Reading a nanobody interface on a helix-turn-helix protein

The surface this nanobody covers is a patch of helices and loops, where leucines, tyrosines and threonines lie beside an arginine. It belongs to a helix-turn-helix domain-containing protein from Bacteroidota.

Target sequence: MKSDRVCIFPKDVQRITGRSERYGRLLLHQIRKHFDKEPHHFITPEEFAEYTGLNIETVKEFLID

Starting nanobody: QVQLVESGGGLVQAGDSLRLSCAASGRTDGINTMGWFRQAPGKERERVASIHTITDSTDYADSVKGRFTISRDNAKRTLYLQMNTLKPEDTAVYYCAAKDANKRTYWGQGTQVTVSS

The predicted pose of the binder on its target:
Amino acid sequence: MKSDRVCIFPKDVQRITGRSERYGRLLLHQIRKHFDKEPHHFITPEEFAEYTGLNIETVKEFLID
Amino acid sequence: QVQLVESGGGLVQAGDSLRLSCAASGRTDGINTMGWFRQAPGKERERVASIHTITDSTDYADSVKGRFTISRDNAKRTLYLQMNTLKPEDTAVYYCAAKDANKRTYWGQGTQVTVSS
């Protein structure tokens, strides 16, 4: 039902990468630093795709509730 | 900025194997792709193999599939290319490459691989 997700959370990273949720938190932290964001700011699918070099459509396919 | 240094090239006979190494130093944060390219005399540089540093997904040029294997060792910050069943047409300068989140590509100086028939 949630096809309009605008944020990436650690569980999404775990789903996308096959790595741990802890790795997901680390990666999102690195992405925030890359985009000069504050620790509480959300990361969008577009930002995630840009940083990781992954295709944006592929990233969005892994976004589920 | 990241520095890349290749090693392991040399002269070998057709059918032999070689393993290339690429040591990465400096800031590697944000590197999302690493790979090997090669350039033979009179030809354009071509991609040989690549690996995504986050998902470990690999991709190979058709001409090397089944013979070459890309891998990396995070602890040593080293990228490898295992080249098996080498052919004279594999003769080239092999370059290590890394791409960052700003789409900037960094190159090593290259290592010569020569395969005699």
């Amino acid at each position: 039902m949630k096809s309009d997700r605008v944020c990436i959370f650690p569980k999404d990273v775990q789903r996308i990468t096959g790595r741990s949720e802890r790795y997901g938190r680390l990666l999102l932290h690195q992405i925030r630093k890359h985009f000069d964001k504050e620790p509480h700011h959300f990361i969008t699918p577009e930002e995630f795709a840009e940083y990781t070099g992954l295709n944006i459509e592929t990233v969005k396919e892994f976004l589920i509730d | 900025q990241v520095q890349l240094v290749e090693s392991g090239g040399g002269l070998v006979q057709a059918g032999d194997s070689l393993r290339l190494s690429c040591a990465a130093s400096g800031r590697t944060d944000g590197i999302n792709t690493m790979g090997w390219f090669r350039q033979a005399p009179g030809k354009e540089r071509e991609r040989v193999a690549s690996i995504h540093t986050i998902t470990d997904s690999t991709d190979y040029a058709d001409s090397v599939k089944g013979r070459f294997t890309i891998s990396r060792d995070n602890a040593k910050r080293t990228l490898y290319l295992q080249m098996n069943t080498l052919k004279p047409e594999d003769t080239a300068v092999y370059y290590c490459a890394a791409k960052d989140a700003n789409k900037r590509t960094y190159w090593g100086q290259g290592t010569q691989v020569t395969v005699s028939s």

No assay is involved here: every structure and every outcome is a computed prediction. Each variant is compared with the template, the best design so far, which changes only when a variant outranks it. Edits are always in the nanobody, and numbering runs sequentially along each chain, without an antibody scheme.

1. Problem: Asp29 in CDR1 grazes target Tyr51, while His52 in CDR2 hydrogen-bonds to the backbone of target Thr52 and rests against Thr52 and Leu54. What do D29T and H52F do? Solution: The variant ranks far lower, with no reliable pose. Phenylalanine cannot make that hydrogen bond, which may matter.

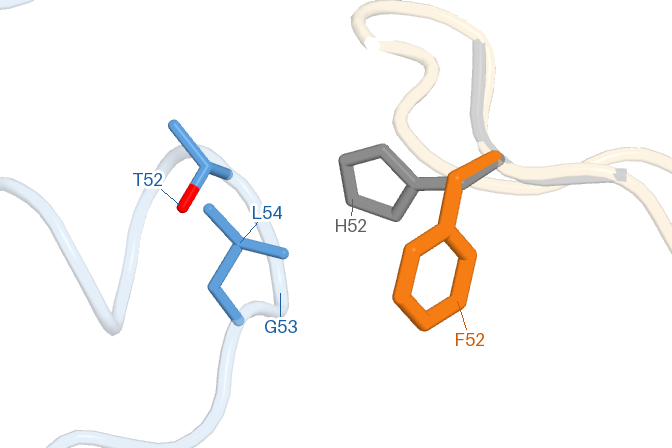
H52F overlaid on the template's pose by target Thr52, Gly53 and Leu54, with the old side chain gray, the new one orange and the target blue. Only one of the repeated predictions is pictured each time, with dashes for its possible hydrogen bonds; the text follows the consensus of the predictions, so the two can differ.

2. Problem: In CDR3, Ala101 lies against target Tyr51 and Asn102 brushes target His34. How do A101G and N102S fare? Solution: They come out far behind in the prediction, and the placement is uncertain. Glycine removes a methyl group from the aromatic contact and may loosen the loop.

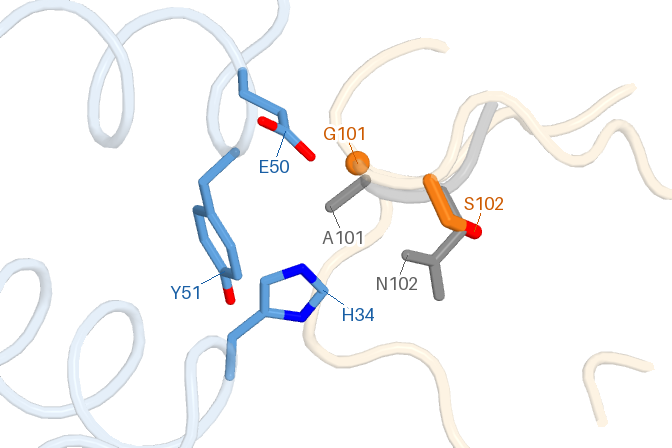
A101G and N102S with target His34, Glu50 and Tyr51.

3. Problem: Asn32 in CDR1 hydrogen-bonds to the target's Tyr51 backbone and touches Thr52. Ile54 in CDR2 contacts target Tyr23, Leu27 and Thr52, its backbone bonding to Arg19. What follows from N32R and I54N? Solution: The pair underperforms badly in silico, leaving no dependable pose. Arginine may be too long for the bond, and asparagine too polar for the hydrophobic patch.

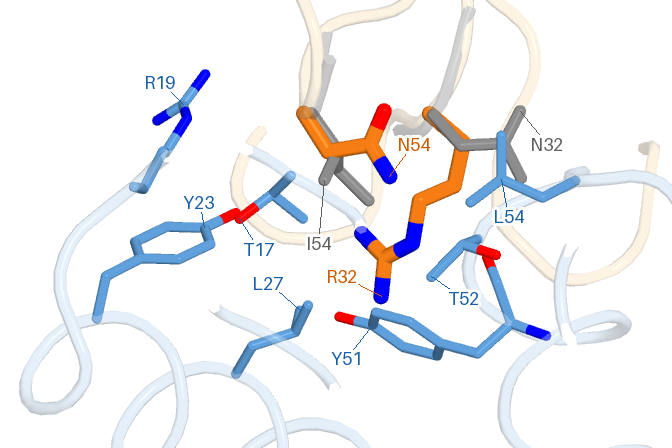
N32R and I54N overlaid near target Tyr23, Leu27, Tyr51 and Thr52.

4. Problem: Thr53 in CDR2 bonds through its backbone to target Arg19, and Ala101 meets target Tyr51. What about T53D with A101E? Solution: The ranking falls steeply, and the complex is unresolved. Glu101 could be repelled by nearby target Glu50, though either edit may be responsible.

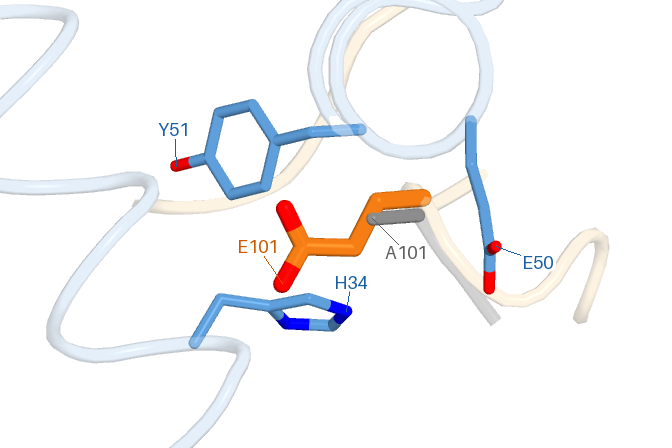
A101E overlaid beside target His34, Glu50 and Tyr51.

5. Problem: With Ala101 on target Tyr51 and Asn102 at the edge of target His34, how does A101G fare alongside N102Q? Solution: It ranks far lower, without a trustworthy pose. Two different partners now give the same result, casting suspicion on the glycine.

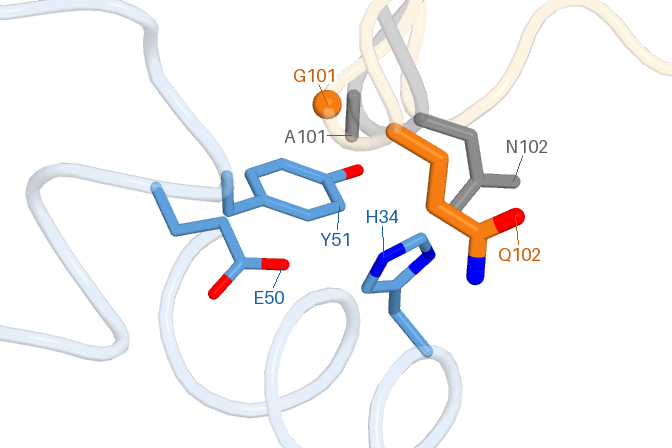
A101G and N102Q with target His34, Glu50 and Tyr51.

6. Problem: Ile54 covers target Tyr23, Leu27 and Thr52, and Ala101 touches target Tyr51. What happens with two aromatic edits, I54Y and A101F? Solution: The variant comes out far behind, with no settled placement. Phenylalanine may overfill alanine's space, but the two effects cannot be separated.

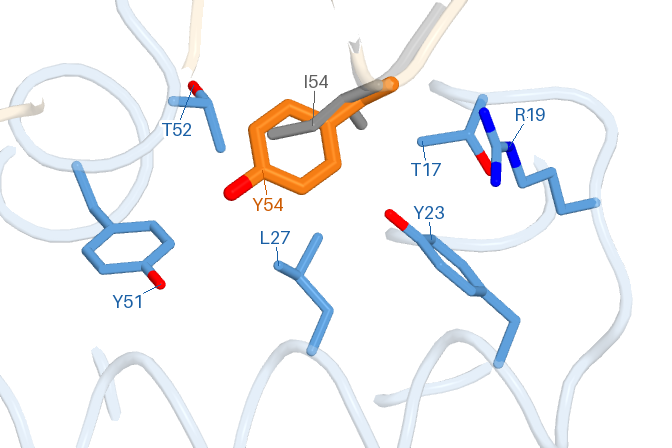
I54Y overlaid near target Arg19, Tyr23, Leu27 and Thr52.

7. Problem: The backbone of Gly30 in CDR1 bonds to target Tyr51, and Ile54 fills the patch around target Leu27. What do G30S and I54L bring? Solution: The design ranks lower, and its pose is doubtful. Both edits are conservative, so local shape may matter.

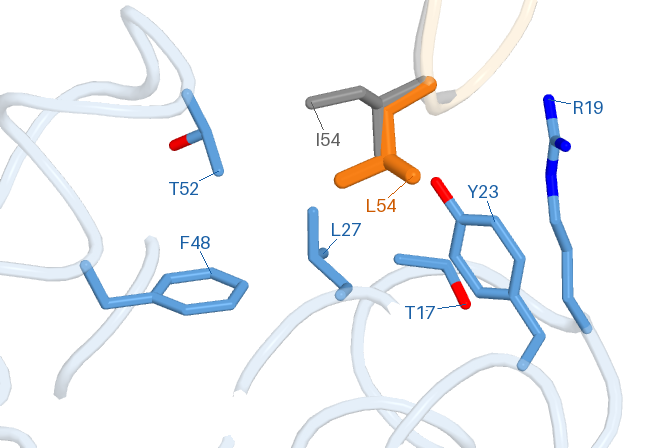
I54L overlaid near target Tyr23, Leu27, Phe48 and Thr52.

8. Problem: Thr53 and Ile54 both offer backbone hydrogen bonds to target Arg19. How do T53K and I54R compare? Solution: They underperform heavily, yielding no credible complex. Two positive charges near an arginine and a hydrophobic patch are a plausible cause.

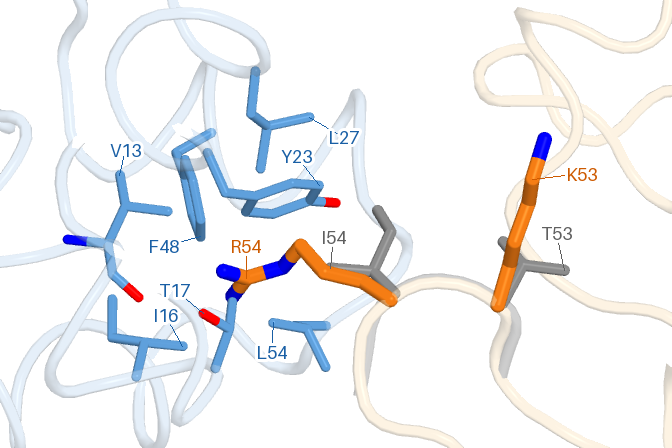
T53K and I54R overlaid near target Ile16, Thr17, Tyr23 and Leu27.

9. Problem: Ile54 sits on target Tyr23, Leu27 and Thr52, and neighbouring Thr55 on target Leu54. What comes of I54L and T55G? Solution: The variant lands far behind, without a reliable pose. Glycine leaves no side chain to cover Leu54, which may add to any cost of the leucine.

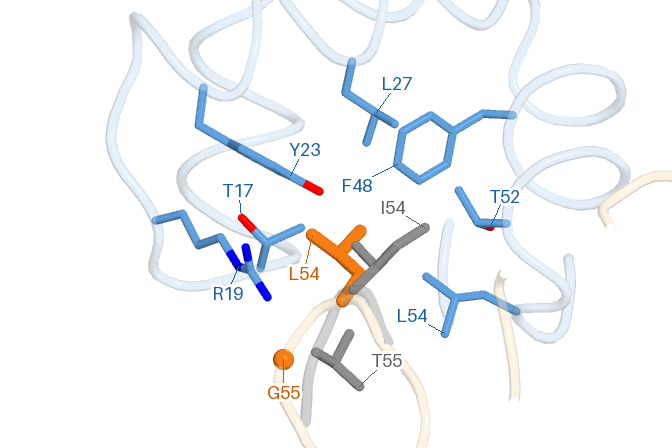
I54L and T55G overlaid near target Tyr23, Leu27, Thr52 and Leu54.

10. Problem: Asn32 bonds to the target's Tyr51 backbone, and Thr53's backbone to target Arg19. Where do N32D and T53M rank? Solution: Far lower, with the placement uncertain. Aspartate matches asparagine's size but lacks its hydrogen-bond donor, which a backbone carbonyl would need.

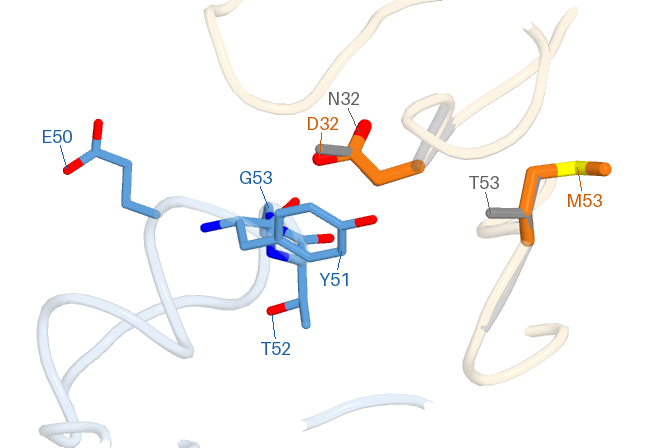
N32D and T53M overlaid near target Glu50, Tyr51, Thr52 and Gly53.

11. Problem: Thr55 touches target Leu54, and Asp56 in CDR2 forms a salt bridge with target Arg19. What do T55A and D56K do? Solution: The prediction puts them far behind and offers no firm pose. Alanine probably covers less of the leucine, while lysine could repel the arginine.

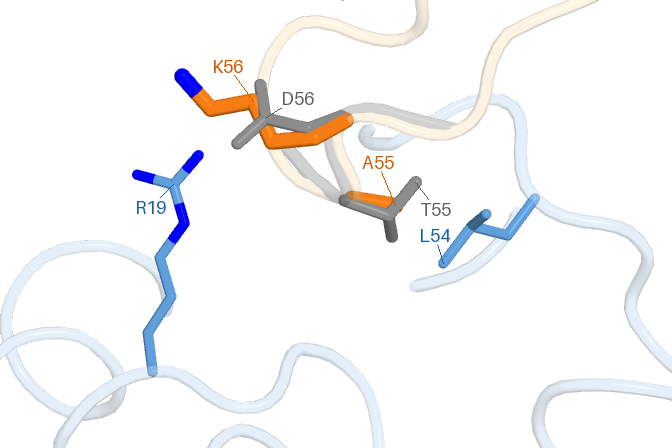
T55A and D56K overlaid by target Arg19 and Leu54.

12. Problem: Ile54 rests on the patch around target Leu27, and Asn102 skims target His34. How do I54E and N102H perform? Solution: They rank much lower, with no dependable pose. Burying a carboxylate against hydrophobic side chains is likely costly.

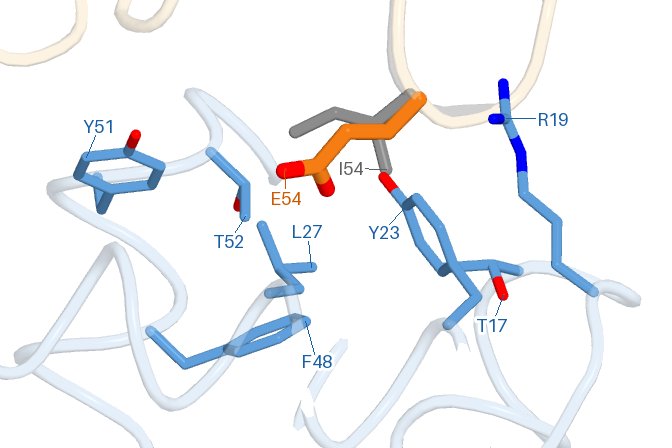
I54E overlaid near target Arg19, Tyr23, Leu27 and Thr52.

13. Problem: Asp29 hardly reaches target Tyr51, and Thr55 leans on target Leu54. What follows from D29E and T55I? Solution: The variant outperforms the template in silico and replaces it, so both edits carry forward. Glu29 reaches target Gln30, and Ile55 touches target Thr17 as well as Leu54. Extra length and extra hydrophobic surface may each contribute.

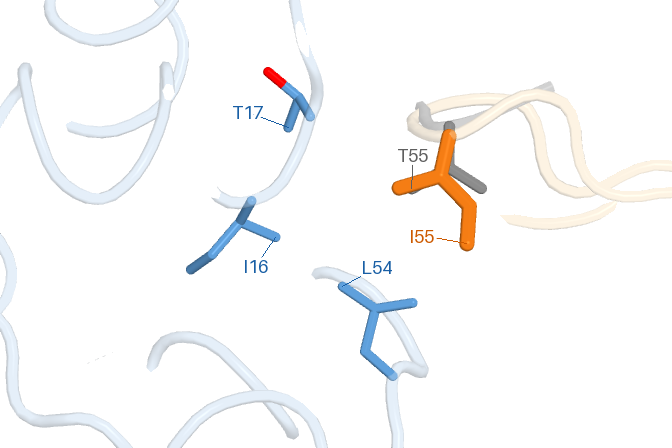
T55I with target Ile16, Thr17 and Leu54.

14. Problem: Glu29 lies against target Gln30, and Ile55 against target Thr17 and Leu54. What about E29K and I55L? Solution: This variant comes out behind. Leu55 keeps the same partners, whereas Lys29 only grazes target Gln30 and Tyr51. That points toward position 29, although leucine's different branching could also count.

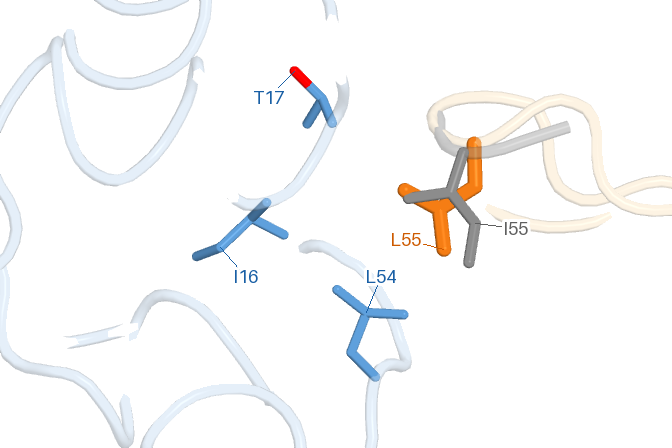
I55L with target Ile16, Thr17 and Leu54.

15. Problem: His52 bonds to the target's Thr52 backbone and touches Leu54. Ile54 now contacts target Thr17, Leu27 and Thr52, its backbone bonding to Arg19. How do H52N and I54Y fare? Solution: They come out far ahead in the prediction, and both enter the template. Asn52 preserves histidine's contacts, and Tyr54 lies on Leu27 and Thr52. Asn32 gains target Gly53, while Ile55 trades target Thr17 for Ile16. Position 54 loses Thr17 and its bond to Arg19, and the Gly30 hydrogen bond and Asp56 salt bridge disappear too. The contacts alone do not explain so large a gain. Perhaps the smaller Asn52 lets the loops sit closer; I54Y fared poorly in variant 6, so its surroundings seem to matter.

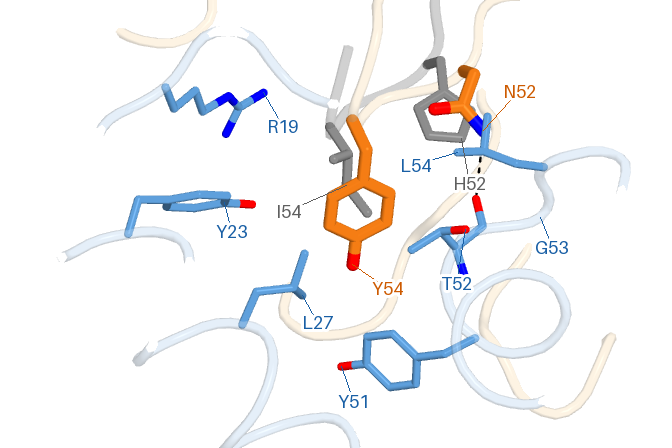
H52N and I54Y with target Tyr23, Leu27, Thr52, Gly53 and Leu54.

16. Problem: Asn52 bonds to the target's Thr52 backbone and touches Leu54, while Asn102 just brushes target His34. What do N52H and N102Y do? Solution: The variant ranks far lower. His52 keeps asparagine's contacts, and Tyr102 both packs against and hydrogen-bonds to His34, but Asn32 loses target Gly53. This fits a preference for the smaller residue at 52, though Tyr102 could be responsible instead.

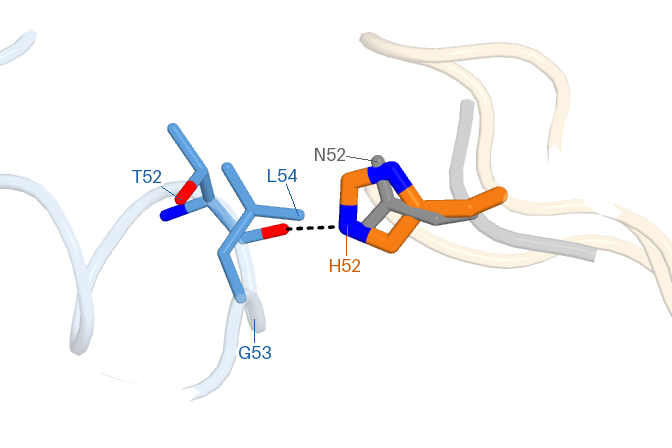
N52H with target Thr52, Gly53 and Leu54.

The best design is variant 15, carrying D29E, H52N, I54Y and T55I. It ranks far above the start, with a confidently predicted interface.

Final nanobody: QVQLVESGGGLVQAGDSLRLSCAASGRTEGINTMGWFRQAPGKERERVASINTYIDSTDYADSVKGRFTISRDNAKRTLYLQMNTLKPEDTAVYYCAAKDANKRTYWGQGTQVTVSS

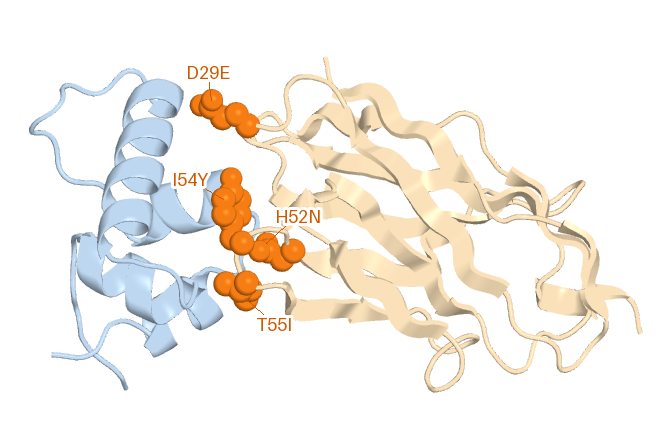
The final complex, with the target pale blue, the nanobody pale orange and side chains that differ from the start as orange spheres.

What does this target want? The predictions favor compact hydrogen-bonding side chains, Asn32 and Asn52, against the backbone of target Tyr51 and Thr52. They favor hydrophobic cover from CDR2, with Tyr54 on target Leu27 and Thr52, and Ile55 on target Ile16 and Leu54. Thr53 holds target Arg19 through its backbone, Glu29 reaches target Gln30, and small Ala101 rests on target Tyr51. The Asp56 salt bridge appears dispensable.

The predictions disfavor variants with charged or small polar residues at 54, shortened side chains at 55, added positive charge near target Arg19, or glycine, glutamate or phenylalanine at 101. Because every variant pairs two edits, these preferences remain inferences about combinations.